Biochemist: The target is the phosphoenolpyruvate-dependent sugar phosphotransferase system EIIA 2 from Erysipelotrichaceae.

Target sequence: MLDIREVLLEENVNLDLKAGTKEEVFTQMTRMLYENGVIREEQPFIDELVHREAEGVTGIGEGIAIPHGRSAVVNRSVIAIGRTRTDVSWETFDDKPVRCIIMFAIRDVDMSQHIMLLSHVAQLLLDKDVIDTLHHARTVEEIVNILRKEESE

Starting minibinder: NARLERYKRITAELVQPVENPDDKYVIALIIVGMQLQAWYEELASAGDAGSAANKELRRQIRSLIRQLRRKLREVVEQPEEKIFEETGGGRRRR

A model of the two together, with the target as the first chain:
Amino acid sequence: MLDIREVLLEENVNLDLKAGTKEEVFTQMTRMLYENGVIREEQPFIDELVHREAEGVTGIGEGIAIPHGRSAVVNRSVIAIGRTRTDVSWETFDDKPVRCIIMFAIRDVDMSQHIMLLSHVAQLLLDKDVIDTLHHARTVEEIVNILRKEESE
Amino acid sequence: NARLERYKRITAELVQPVENPDDKYVIALIIVGMQLQAWYEELASAGDAGSAANKELRRQIRSLIRQLRRKLREVVEQPEEKIFEETGGGRRRR
Repeated sequence: MLDIREVLLEENVNLDLKAGTKEEVFTQMTRMLYENGVIREEQPFIDELVHREAEGVTGIGEGIAIPHGRSAVVNRSVIAIGRTRTDVSWETFDDKPVRCIIMFAIRDVDMSQHIMLLSHVAQLLLDKDVIDTLHHARTVEEIVNILRKEESE
Repeated sequence: NARLERYKRITAELVQPVENPDDKYVIALIIVGMQLQAWYEELASAGDAGSAANKELRRQIRSLIRQLRRKLREVVEQPEEKIFEETGGGRRRR
């Protein structure tokens, strides 16, 4: 069983991301992961994020995007959370701007871990309380706790 | 209700067995599920939220959300070796 507690750490959550564009989100969140030792090189990871964005929509609605990059420069697979002060334009299914980013950074060889992490997060996003907490939580602990929640409906 | 029938059809297609689910499939499940949840909330806050018709529609929407959630749970429990064989590499040809 995938252990969300190992991949979602408080240090990879920024609730005051000062980004106004998707490019700035990628740059700032990648910088955070680099500074935390999750990735070894920023630009190759940003390139993978951009590559994935070109393959299809990652804006899933309700102001949430789930960009992801799989790269040899990732030291360990993690989930990073960013929330912006202002609306960010993003290709989404509901044509609304994004303010909450759930970024997956995946080791090049860990594709099964990627799908497991994505599916775990997806189950949680079907709960309105999770969506509300993502947008309104005032502390990193609230974010981490709601995403570590086990869904059993 | 034409909207409900459309989502019933979409959900039925999405919950069919999938041999090697990839990220795009999981994203499709998320998108449909979140659309259904948003519709549920819209109906719950409407002026006719207490009507029998509104309540029944919300019940059916909730049933569809449950099907999608079950499917996502199944994907989490899928054997590792199948996922490794089908994803990532084949989609990242450049």

All structures and binding outcomes here are computed predictions of the interface, and none has been measured.

What does D23N+R94K do to the binder?

Structural biologist: Binder Asp23 forms a salt bridge with target Arg52 and a hydrogen bond to His68, while binder Arg94, in a loop, has no lasting contact. Computed binding goes down sharply. No reliable pose emerges, so the lost negative charge is only a suspect.

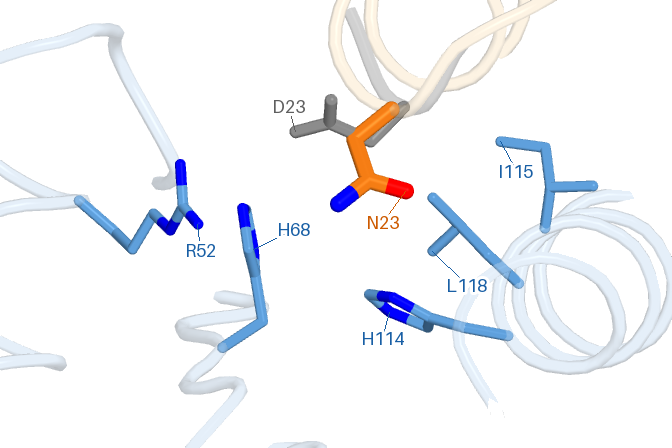
D23N is shown with the old side chain gray, the new one orange, and target residues including Arg52 and His68 blue. These views use one predicted model apiece and draw its polar contacts as dashes; some don't hold up in repeat predictions, and the text doesn't count them.

Biochemist: What about A38L+E41F, on the binder's second helix?

Structural biologist: Ala38 grazes target Glu62, and Glu41 rests against target Lys128. This design is a much poorer predicted binder. It docks differently, with leucine on target Ile60 and Gly61 and phenylalanine on Leu126, Lys128 and Ile131. Perhaps the original arrangement cannot house the added bulk.

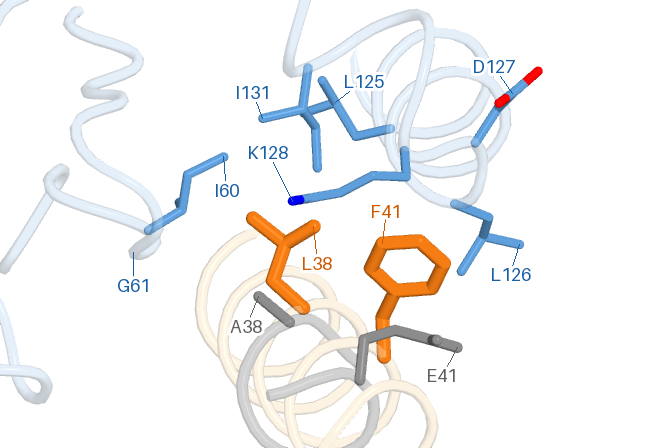
A38L+E41F is shown near target Ile60, Gly61, Leu126 and Lys128, with the old binder laid onto the new pose.

Biochemist: And D23Y+G33F?

Structural biologist: Asp23 pairs with target Arg52 and His68, and Gly33 just reaches target Leu126. Computed binding falls steeply. There is no trustworthy pose to explain why, though either ring might crowd the interface.

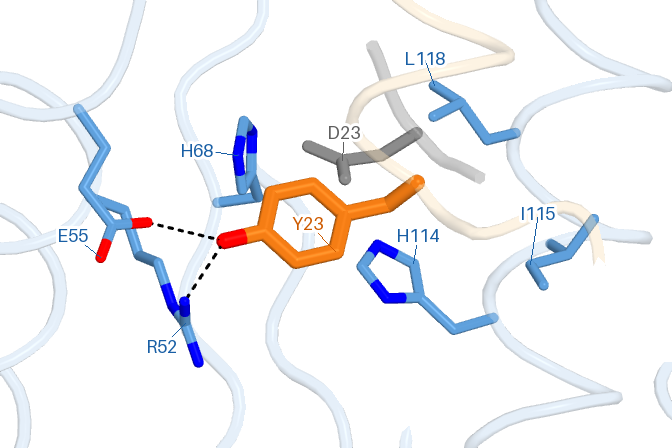
D23Y is shown with target Arg52, Glu55 and His68.

Biochemist: How does V26K+I83M fare?

Structural biologist: Val26 lies against target Leu118 and Ser119, while Ile83, on the binder's third helix, has no steady partner. The design is a far poorer predicted binder, and its placement is uncertain. Burying a charge beside leucine is a plausible cost. The starting design remains the parent.

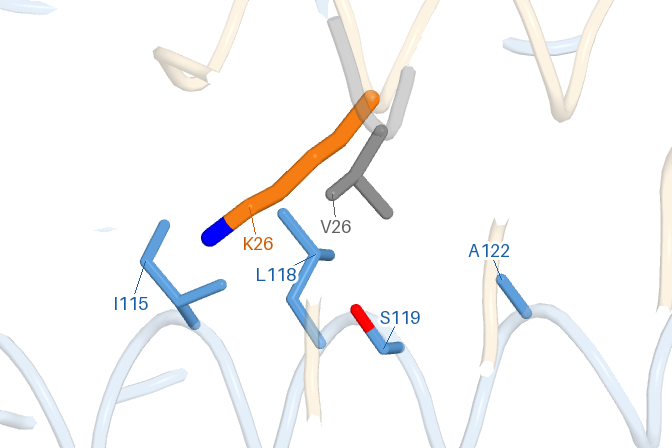
V26K is shown near target Leu118 and Ser119, with the variant laid onto the earlier design's pose.

Biochemist: What happens with I30L+I83T?

Structural biologist: Ile30 sits between target Ile60, in a loop, and Ala122, in a helix, while Ile83 makes no stable contact. Computed binding goes up greatly, and this becomes the parent. Leu30 keeps both partners and adds target Leu125 and Leu126, while target Phe93 trades binder Gln35 for Ile27. Thr83 stays unengaged, so leucine's shape probably suits this hydrophobic patch better, although the replacements are not separated.

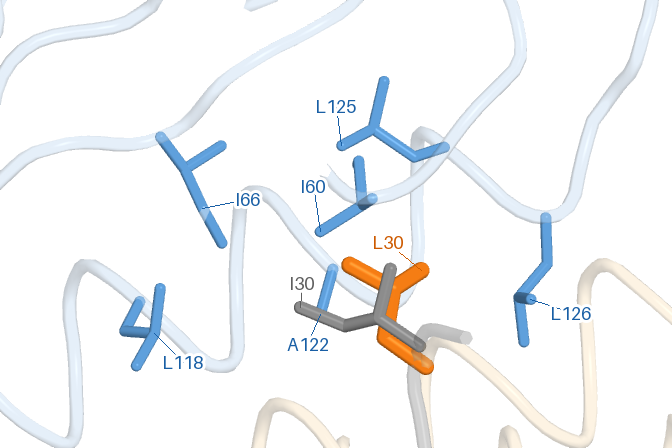
I30L is shown among target Ile60, Ala122, Leu125 and Leu126.

Biochemist: From that parent, what does D22L+D23G do?

Structural biologist: Asp22, in a binder loop, brushes target Ile115, and Asp23 holds target Arg52 and His68. The result is a much poorer predicted binder. Leu22 gains nothing, and Gly23 only skims target Ile115 and Leu118. Glycine gives up the polar bonds with little in return, and may also loosen the helix.

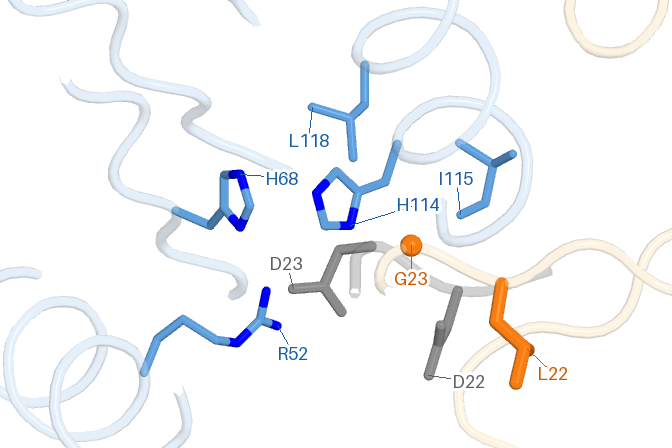
D22L+D23G is shown beside target Arg52, His68 and Ile115.

Biochemist: And D23T+V76F?

Structural biologist: Asp23 has those same partners, and Val76 touches target Ser119 and His120. Computed binding goes down. Threonine settles against target His114, Ile115 and Leu118, and phenylalanine against Met116 and His120. The lost salt bridge, the bulky ring or both could be responsible.

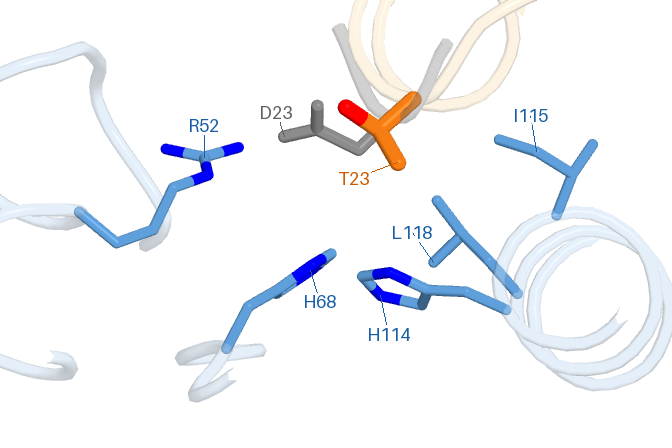
D23T is shown with target Arg52, His68, His114, Ile115 and Leu118.

Biochemist: What about L30W+V76H?

Structural biologist: Leu30 contacts target Ile60, Ala122, Leu125 and Leu126, and Val76 meets target Ser119 and His120. This is a poorer predicted binder. Tryptophan adds target Ile66, Leu118 and Val121 but leaves Leu126, while histidine adds a hydrogen bond to target Gln123. Contacts with target Phe93 and Ser112 are lost elsewhere, so the larger side chains may disturb the fit.

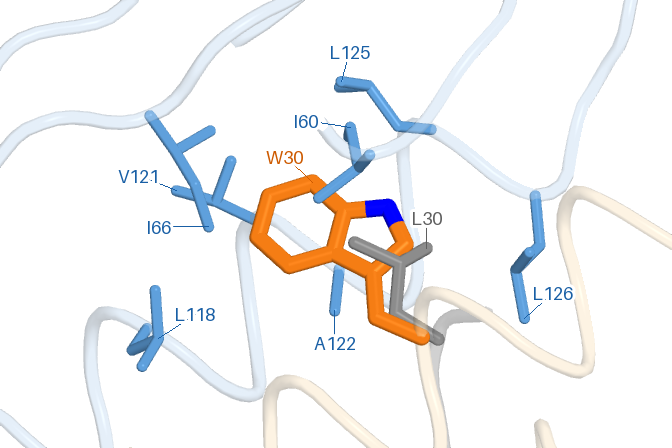
L30W is shown among target Ile60, Ile66, Leu118, Val121 and Leu126.

Biochemist: How does R69K+G90R compare?

Structural biologist: Arg69 leans on target Leu126 and hydrogen-bonds to its backbone, while Gly90, in a binder loop, has no regular partner. Computed binding is about unchanged, so the parent stays. Lys69 keeps only the packing and Arg90 finds no hold, suggesting that the hydrogen bond is dispensable.

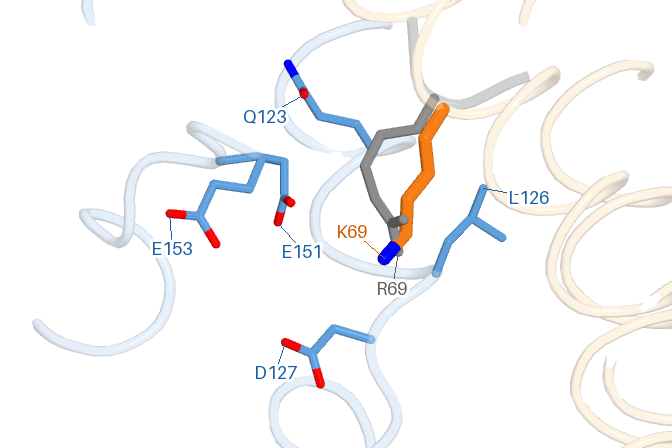
R69K is shown near target Gln123 and Leu126.

Biochemist: What comes of D23T+M34V?

Structural biologist: Asp23 bonds to target Arg52 and His68, and Met34 covers target Ile60 and Glu62. Predicted binding stays about level. Thr23 again meets target His114, Ile115 and Leu118, and Val34 touches target Gly61 and Glu62. Threonine's packing may offset the missing salt bridge, which casts suspicion on V76F in the earlier pair, unless valine compensates here.

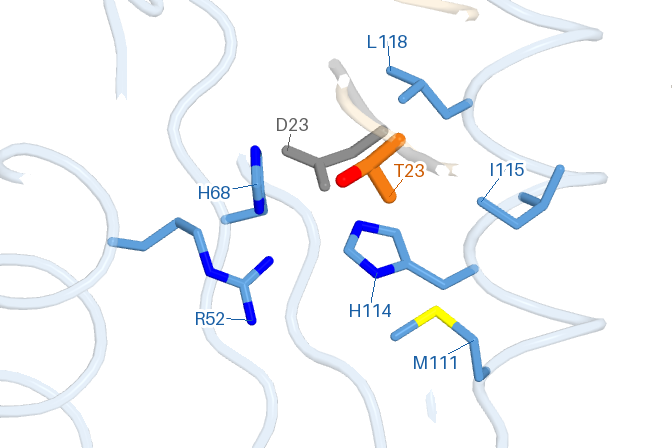
D23T is shown beside target Arg52, His114, Ile115 and Leu118.

Biochemist: And I31Y+M34F?

Structural biologist: Ile31 touches target Ile60 and Phe93, and Met34 lies on target Ile60 and Glu62. Computed binding goes down. Tyr31 keeps only Phe93, while Phe34 adds target Gly61, Leu125, Leu126 and Ile131. Two rings may fit poorly around the target loop, but the contacts do not settle it.

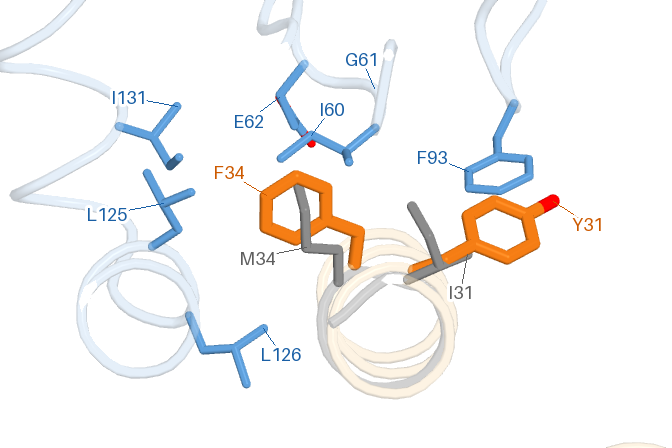
I31Y+M34F is shown with target Ile60, Glu62, Phe93 and Leu126.

Biochemist: What does Q37R+P79A do?

Structural biologist: Gln37 hardly reaches target Leu126, and Pro79, in the third helix, has no consistent contact. This design is a better predicted binder and becomes the parent. Arg37 forms a salt bridge with target Glu62, hydrogen-bonds to the backbone of Leu125 and Leu126, and rests on Lys128. Ala79 nestles against target Ile115 and Met116, and binder Glu86 now bonds to target Ser112. Both may help, arginine by linking the target's loop and helix, alanine by restoring the helical backbone hydrogen bond that proline cannot donate.

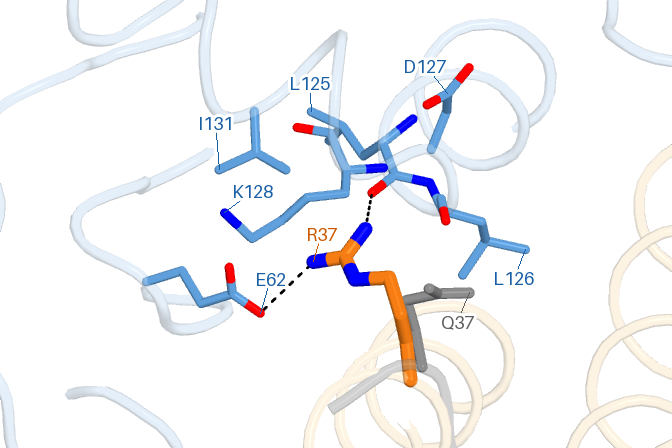
Q37R is shown with target Glu62, Leu125, Leu126 and Lys128.

Biochemist: How about E80H+E86L on that parent?

Structural biologist: Glu80 lies against target Met116, and Glu86 has that bond to Ser112. Computed binding holds roughly steady, and neither replacement is kept. His80 retains Met116 and bonds to the backbone of target Met1, while Leu86 disengages. The gain and loss may cancel.

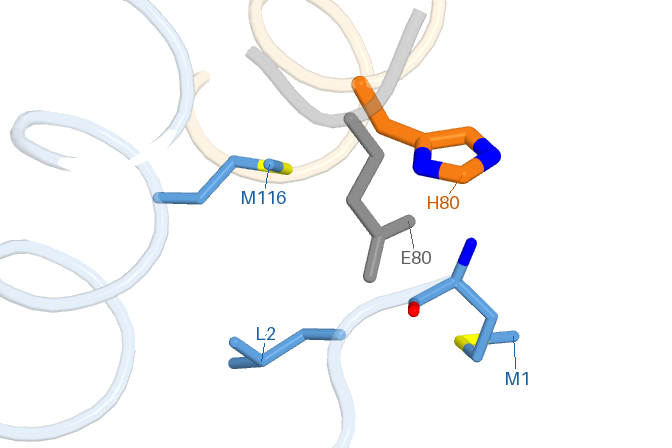
E80H is shown near target Met1 and Met116.

Biochemist: And G33W+R73L?

Structural biologist: Gly33 grazes target Leu126, while Arg73 brushes target Gln123 and the end of that chain. The pair gives a poorer predicted binder. Tryptophan now presses on Leu126 and leucine on Gln123, but binder Leu30 loses Leu126 and binder Leu72 loses target Ser119. The large ring may compete with existing packing.

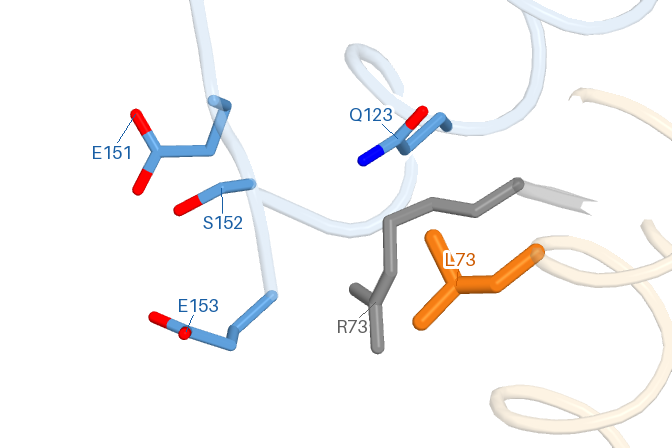
R73L is shown with target Gln123, Glu151, Ser152 and Glu153.

Biochemist: What happens with V76E+T83I?

Structural biologist: In this parent, Val76 touches target Ser119 and Thr83 touches target Gln113. Computed binding goes up, and both replacements carry forward. Glu76 hydrogen-bonds to target His120 and Gln123, while Ile83, the starting residue, now lies against target Met1, Ser112, Gln113 and Met116. Glutamate plausibly suits the polar pair and isoleucine the methionines, though their shares are unknown. Removing binder Pro79 may have brought position 83 within reach.

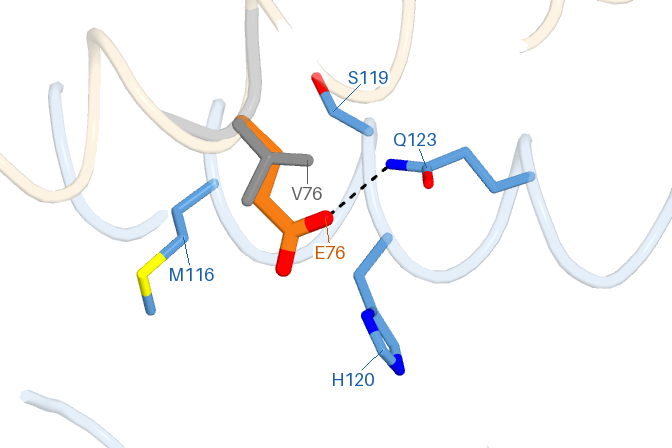
V76E is shown beside target Ser119, His120 and Gln123.

Biochemist: What about I27M+E41Q?

Structural biologist: Ile27 contacts target Ile66, and Glu41 contacts target Lys128. This is a comparable predicted binder. Methionine also reaches target Thr58, His68 and Leu118, while glutamine lets go of Lys128, possibly an even trade.

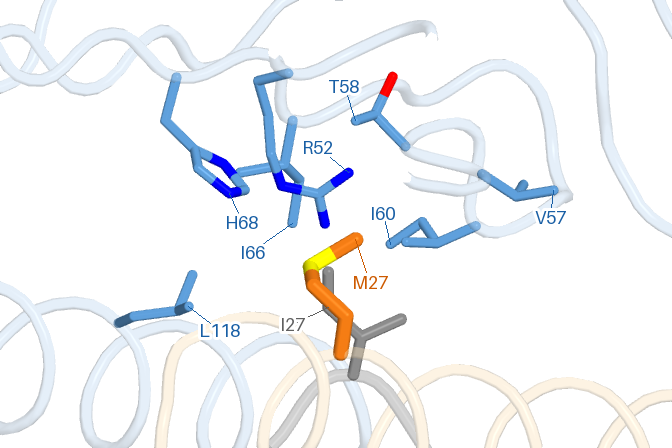
I27M is shown among target Thr58, Ile66, His68 and Leu118.

Biochemist: And I31V+E80D?

Structural biologist: Ile31 sits on target Ile60 and Phe93, while Glu80 touches target Met116 and now bonds to the backbone of Met1. Computed binding is essentially the same. Both shorter side chains keep their partners, although aspartate lacks the hydrogen bond, so the extra length seems unnecessary.

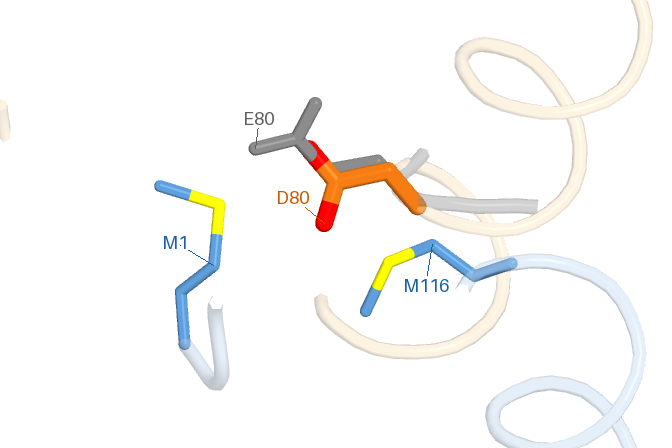
E80D is shown with target Met1 and Met116.

Biochemist: How does R37K+R69K fare?

Structural biologist: Arg37 links target Glu62 to the backbone of Leu125 and Leu126 and touches Lys128. Arg69 rests on target Leu126 and here bonds to the backbone of Gln123. Predicted binding is much as before, and the parent stays. Lys37 loses the salt bridge but keeps the Leu125 bond, and both lysines touch Leu126. A long positive side chain may be enough.

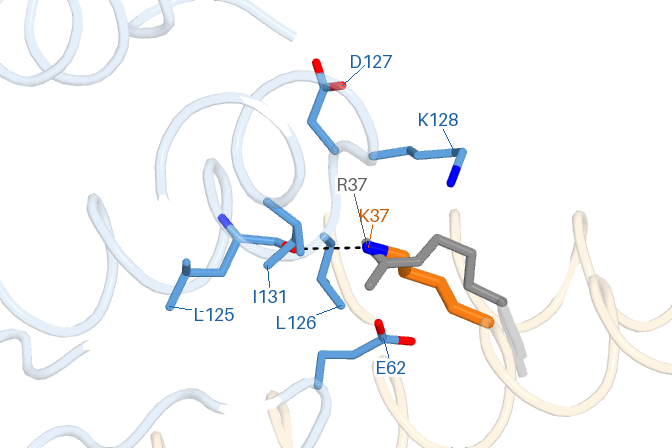
R37K is shown near target Glu62, Leu125 and Leu126.

Biochemist: Which design ranks highest overall?

Structural biologist: The one carrying I30L+Q37R+V76E+P79A relative to the start. It is a far better predicted binder than the starting design, with a confidently modelled interface.

Its sequence is: NARLERYKRITAELVQPVENPDDKYVIALLIVGMQLRAWYEELASAGDAGSAANKELRRQIRSLIRQLRRKLREVEEQAEEKIFEETGGGRRRR

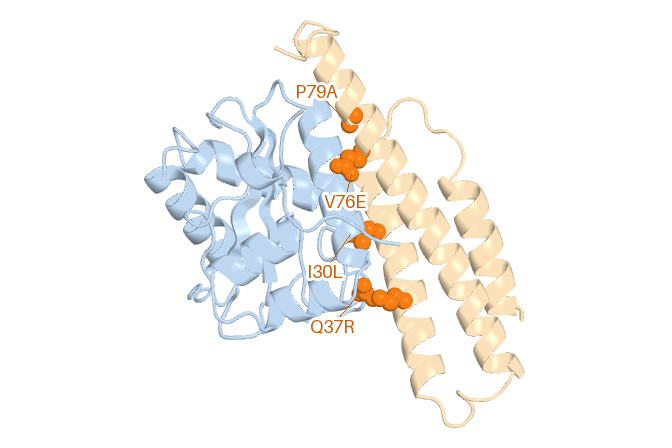
The whole complex is shown with the target pale blue, the binder pale orange, and side chains that differ from the start as orange spheres.

Biochemist: What does this target want from a binder?

Structural biologist: The predictions favor moderately sized hydrophobic side chains along the binder's second helix. Leu30 faces target Ile60, Ala122, Leu125 and Leu126, supported by binder Val26, Ile27, Ile31 and Met34. Charges flank that patch. At one end, binder Asp23 and Lys24 pair with target Arg52 and Glu55, though threonine can serve at 23 in one combination. At the other, arginine or lysine at 37 reaches the target backbone.

On the third helix, they favor Leu72 against target Ala122, glutamate at 76 for target His120 and Gln123, and alanine at 79 and isoleucine at 83 near target Met116. Binder positions 69 and 80 tolerate some variation.

Because the replacements come in pairs, individual blame is tentative. Still, the predictions disfavor designs with lysine at 26, with glycine, asparagine or tyrosine at 23, or with new aromatic rings at 30, 31, 33, 34, 41 or 76, even when those rings touch more of the target.